# Point mutations in a nanobody modelled against a BsaWI family restriction enzyme

The starting design was a nanobody (VHH) of 119 residues, modelled against a bacterial type II restriction enzyme of the BsaWI family. The target sequence may represent only one domain of the enzyme. Every structure and outcome described here came from structure prediction, and no binding was measured.

Target sequence: KILAILSVKNSFRERFTETPYWKLKLLQSPITSHIKVFMITPDNDDEISFKDRPKKARIVMEHELDGLYLAKSRFDQSYKIKGIENLLEDLKRLL

Starting nanobody: EVQLLESGGGLVQPGGSLRLSCAASGRIDIIFLMAWFRQAPGKERELVSEITNGGKTKYADSVKGRFTISRDNSKNTLYLQMNSLKPEDTAVYYCNALILNGYYIYGYWGQGTLVTVSS

Residues are numbered sequentially along each chain, without an antibody numbering scheme. The nanobody sat against a strand of the target, running from Lys1 to Leu6, and a neighbouring helix. Its CDR3 paired with the strand through backbone hydrogen bonds: Tyr103 to the target's Leu6, Ile105 to Leu3 and Ala4, and Gly107 to Lys1. Side chains covered this pairing, with Tyr104 against the target's Ile2 and Ile5, Ile105 against Ala4 and Leu6, and Tyr106 against Lys1 and Ile2.

On the helix, the target's Leu91 met the nanobody's Phe32, Leu98 and Ile105, while Leu88 and Lys92 met Leu33. In CDR2, Glu50 formed a salt bridge with the target's Lys92 but lay near the like-charged Glu89, and Lys58 lay near Lys92. Each step applied a mutation to the running best, initially this design, and was judged against it.

## Step 1: G107R

G107R, in CDR3, was expected to hurt severely. Gly107 had hydrogen bonded through its backbone to the target's Lys1, and with arginine there the nanobody could no longer be placed with confidence. A long, charged side chain may have been hard to accommodate at this end of the paired strands. The mutation was dropped.

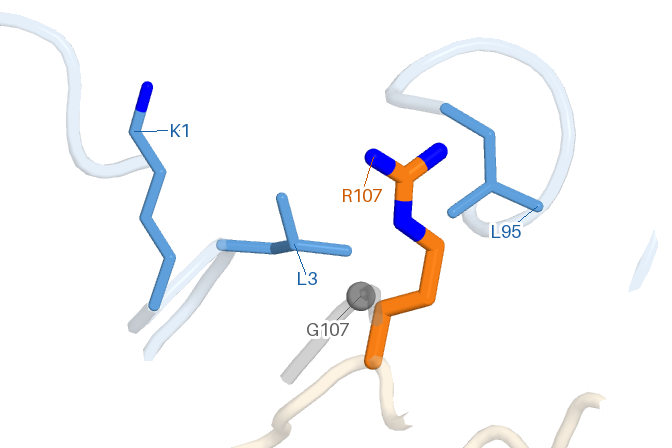
G107R near the target's Lys1, Leu3 and Leu95, with the old side chain in gray, the new one in orange and target residues in blue. Throughout, dashed lines are the polar contacts of just the one model drawn; a bond that most other predictions lack is treated as absent in the text.

## Step 2: E50T

The CDR2 mutation E50T ranked far lower than the starting design, and no reliable arrangement of the complex emerged. Threonine is short and neutral, so it removed both the potential repulsion from the target's Glu89 and the charge needed for the salt bridge to Lys92. The bridge was plausibly worth more than the repulsion cost, and Glu50 stayed.

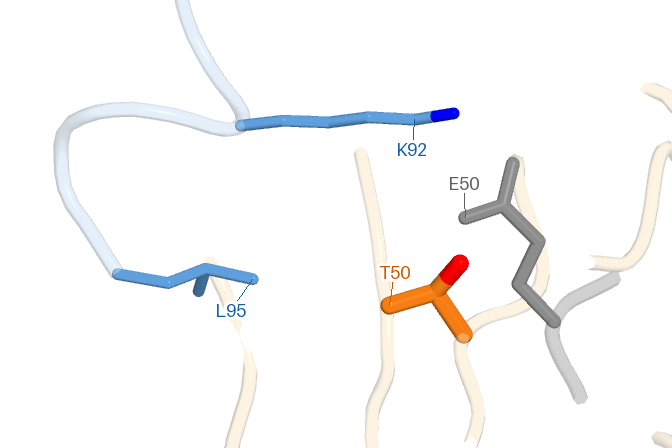
E50T shown with the target's Lys92 and Leu95.

## Step 3: G107I

With G107I, the design underperformed in silico by a wide margin. The prediction did not settle on a binding mode, leaving the backbone bond to the target's Lys1 in doubt. Since isoleucine is uncharged, arginine's charge seemed unlikely to be the whole problem at this position. Glycine was retained.

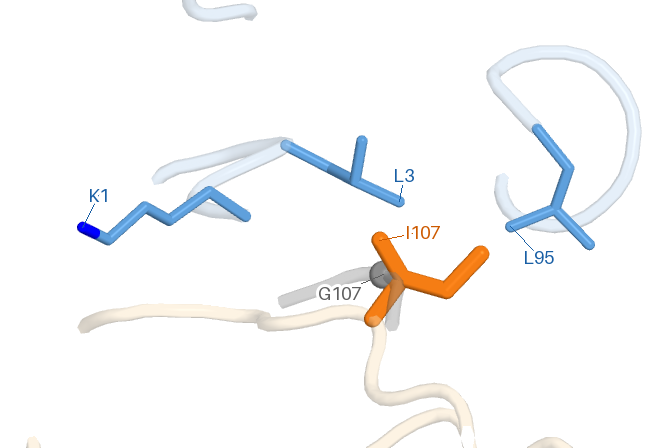
G107I beside the target's Lys1, Leu3 and Leu95.

## Step 4: N96F

N96F, at the base of CDR3, ranked lower and was discarded. Asn96 had only grazed the target's Leu95, in a loop beyond the helix, whereas phenylalanine packed against it. An aromatic ring on a leucine is ordinarily favorable, so this contact did not explain the decline.

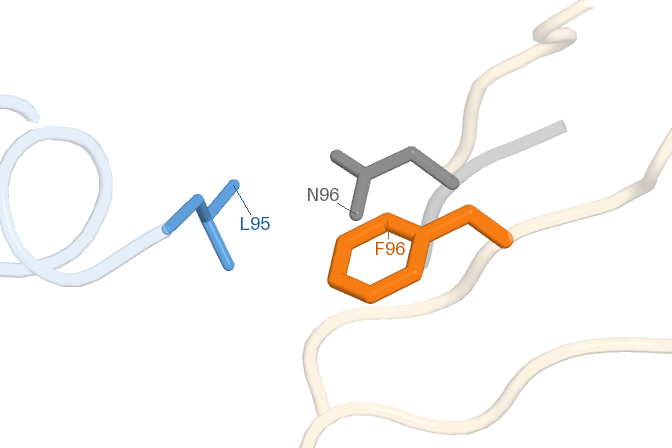
N96F next to the target's Leu95.

## Step 5: L33I

In CDR1, L33I was expected to hurt greatly. Leu33 had rested on the target's Leu88 and Lys92, but the isoleucine variant had no dependable docked position. The two residues are isomers, which pointed to shape as the cause: isoleucine branches closer to the backbone and may have fitted poorly against the helix. Leu33 remained.

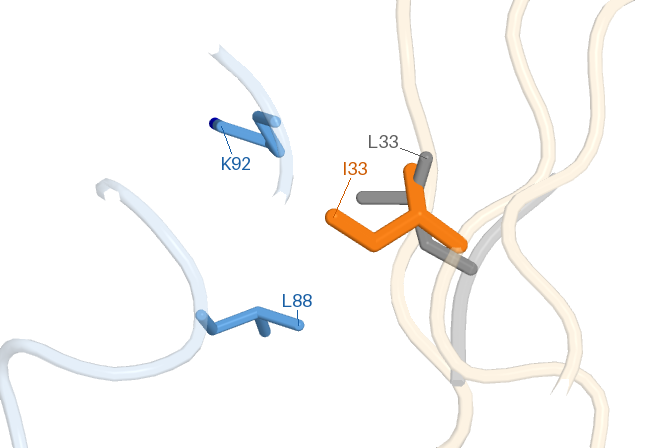
L33I with the target's Leu88 and Lys92.

## Step 6: L98H

L98H, in CDR3, ranked far below the running best and was set aside. Leu98 had packed against the target's Leu91, and with histidine the placement of the nanobody became uncertain. A flat, polar ring was probably a poor match for this leucine-rich surface, where its nitrogens would find few hydrogen-bonding partners.

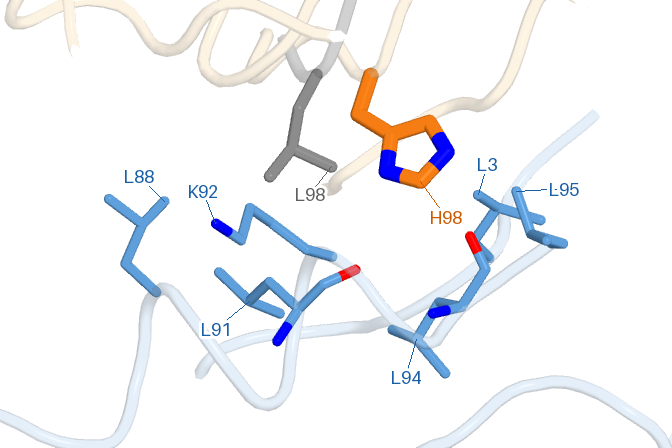
L98H among the target's Leu3, Leu88, Leu91, Lys92, Leu94 and Leu95.

## Step 7: L98I

L98I outperformed the starting design in silico. Isoleucine kept the contact with the target's Leu91 and also reached Lys92 and Leu95, although the nanobody's Tyr106 lost its packing against Lys1. Unlike histidine, it preserved the nonpolar character of the position, and its branching appeared to suit the end of the helix better than that of leucine. This design became the running best.

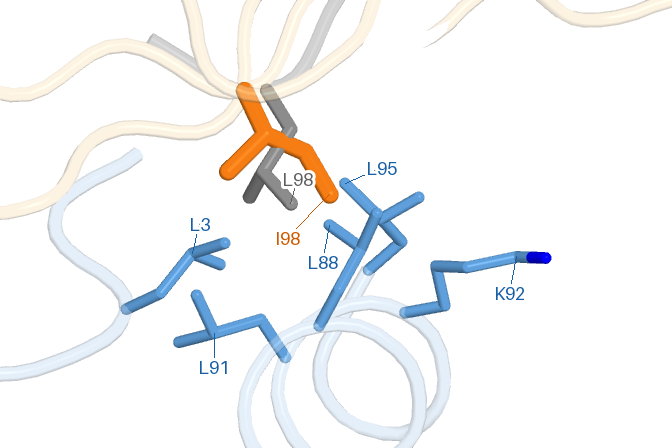
L98I among the target's Leu3, Leu88, Leu91, Lys92 and Leu95.

## Step 8: Y103N

Y103N left the ranking about the same. This CDR3 position kept its backbone hydrogen bond to the target's Leu6, and the asparagine side chain added a bond to the backbone of that residue. The new bond brought no evident benefit, suggesting that the position contributed mainly through its main chain. Tyr103 was kept.

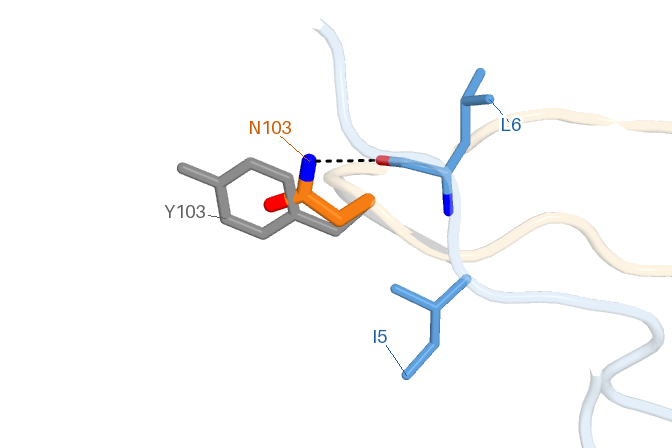
Y103N alongside the target's Ile5 and Leu6.

## Step 9: G107Y

G107Y underperformed the running best in silico and was not adopted. The backbone bond to the target's Lys1 survived, and the tyrosine packed against Leu3 and Leu95. Elsewhere, the nanobody's Phe32 gained contact with Leu87 and Ile105 with Leu3, while Glu50 was no longer near Glu89 and Ile98 lost contact with Lys92. These shifts suggested that making room for the ring had disturbed the fit on the helix.

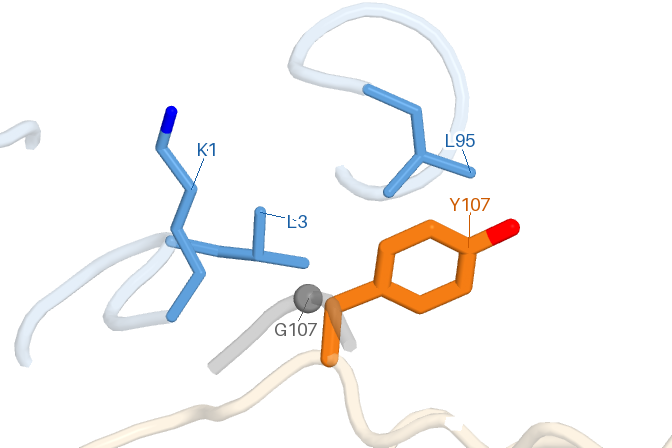
G107Y with the target's Lys1, Leu3 and Leu95.

## Step 10: L33W

L33W was expected neither to help nor to hurt appreciably. Tryptophan retained leucine's contacts with the target's Leu88 and Lys92 and extended to Leu95. The nanobody's Ile98 also met Leu3, and Lys58 was no longer close to Lys92. Position 33 thus had room for bulk, consistent with isoleucine's difficulty being its branching, but the extra coverage gave no advantage. The running best kept Leu33.

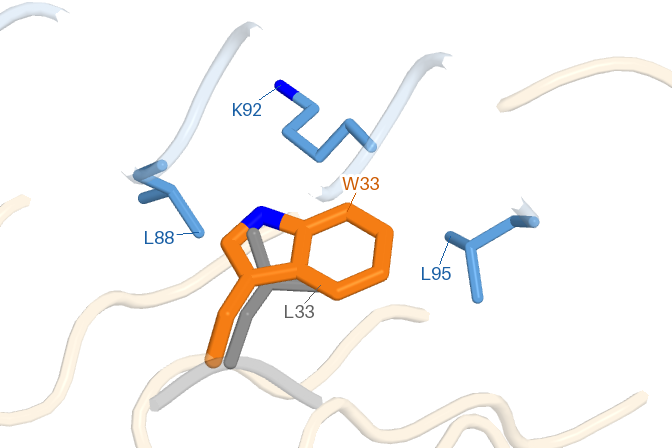
L33W against the target's Leu88, Lys92 and Leu95.

## Step 11: G107S

The G107S variant ranked lower, so glycine was again retained. Serine maintained the backbone bond to the target's Lys1 and added packing against Leu3, which did not account for the drop. Because even this small residue carried a cost, the position may have depended on glycine's backbone freedom or on having no side chain at all.

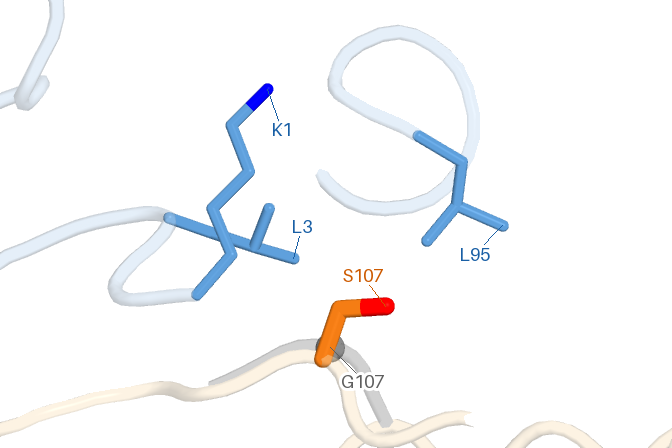
G107S close to the target's Lys1, Leu3 and Leu95.

## Step 12: Y104I

Y104I, in CDR3, was expected to help. Tyrosine had packed against the target's Ile2 and Ile5, whereas isoleucine touched only Ile2, but the nanobody's Ile98 and Ile105 both gained contact with Leu3. Isoleucine favors an extended backbone, so it may have steadied the paired strand and let nearby residues seat more closely. The mutation joined L98I in the running best.

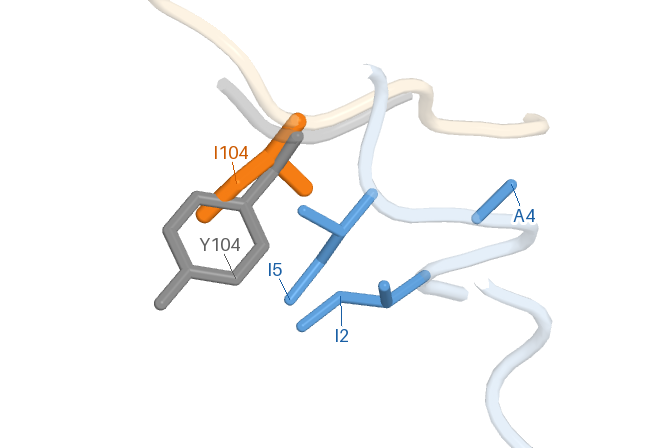
Y104I facing the target's Ile2, Ala4 and Ile5.

## Step 13: K56R

K56R ranked level with the running best and was not carried forward. Neither lysine nor arginine made a persistent contact with the target from this CDR2 position, and the exchange preserved the positive charge.

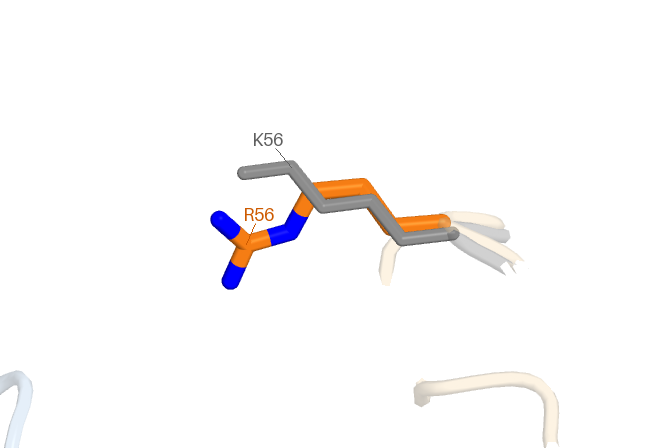
K56R, with no target residue near enough to be drawn.

## Step 14: G107R

Applied to the design carrying L98I+Y104I, G107R ranked far lower and was rejected. This time the contacts could be read: arginine kept the backbone bond to the target's Lys1 and lay against Leu3 and Leu95. A charge beside these leucines may have added to the cost of replacing glycine, a cost seen with every residue tried here.

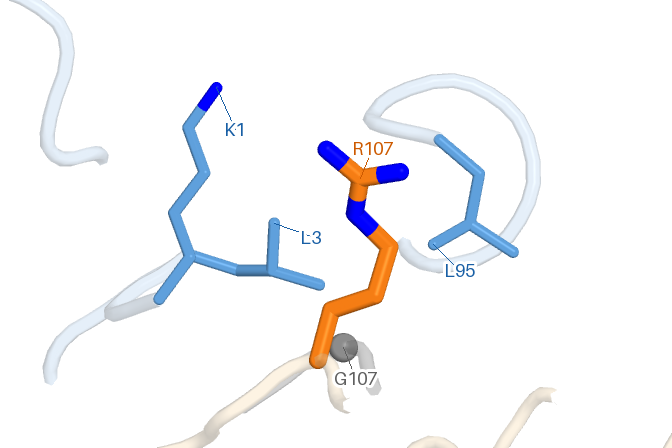
G107R in the L98I+Y104I design, with the target's Lys1, Leu3 and Leu95.

## Step 15: T57I

The ranking was essentially unchanged by T57I. This CDR2 position had no lasting contact with the target before or after the mutation, so the more hydrophobic side chain apparently had nothing on the target to cover. Thr57 stayed.

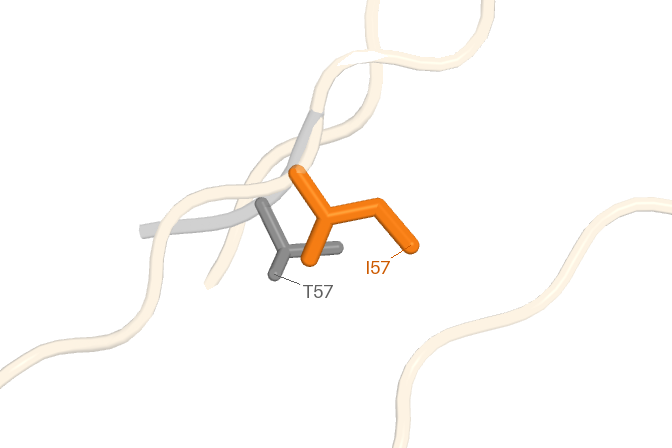
T57I, with no target residue within drawing range.

## Step 16: N101Q

N101Q performed about as well in silico as the running best. Although it lay in CDR3, Asn101 did not consistently touch the target, and neither did the slightly longer glutamine. Asparagine was kept.

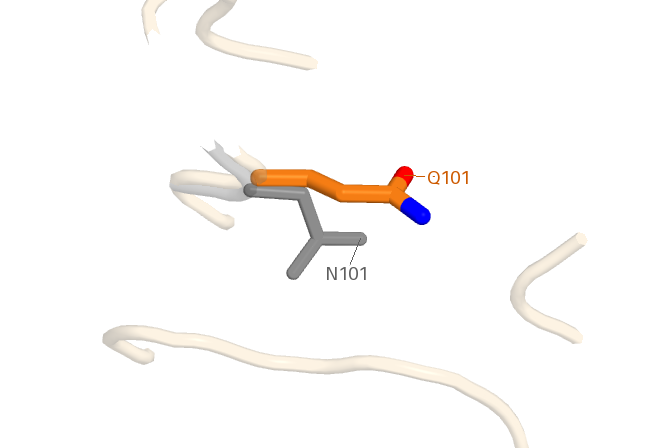
N101Q, shown without target residues because none lay close enough.

## The resulting design

The best design overall carried L98I+Y104I. It ranked far higher than the starting design, and its interface was predicted with confidence.

Final nanobody: EVQLLESGGGLVQPGGSLRLSCAASGRIDIIFLMAWFRQAPGKERELVSEITNGGKTKYADSVKGRFTISRDNSKNTLYLQMNSLKPEDTAVYYCNAIILNGYIIYGYWGQGTLVTVSS

The original backbone pairing and the Glu50 salt bridge were preserved. The model also showed the nanobody's Leu100 against the target's Leu6, Tyr103 against Ile5, and Lys58 in a salt bridge with Glu89, none of which could be assigned to either mutation alone.

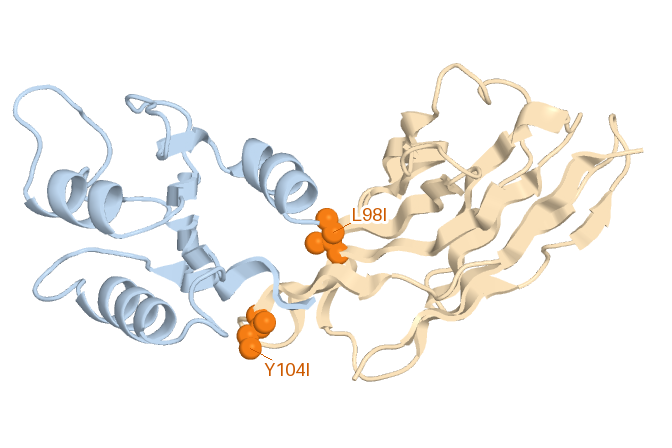
The whole final complex, with the target in pale blue, the nanobody in pale orange and the side chains that differ from the start as orange spheres.

## What the target wants from a binder

The predictions favored a CDR3 that paired with the target's Lys1 to Leu6 strand through the backbone of positions 103, 105 and 107, with nonpolar side chains covering the strand and adjacent helix. Isoleucine was preferred over leucine at 98, where it touched the target's Leu3, Leu91, Lys92 and Leu95, and over tyrosine at 104, facing Ile2. The nanobody's Phe32, Ile105 and Tyr106 contributed packing but were never varied. Position 33 accepted leucine or tryptophan, and glutamate was favored at 50, opposite the target's Lys92.

The predictions argued against replacing Gly107, and against histidine at 98, isoleucine at 33, threonine at 50 and phenylalanine at 96. They were indifferent to asparagine at 103 and to the mutations tried away from the interface, at 56, 57 and 101. Added contact alone did not ensure a higher rank; the favored mutations were aliphatic side chains that appeared to fit the existing strand pairing and leucine-rich surface.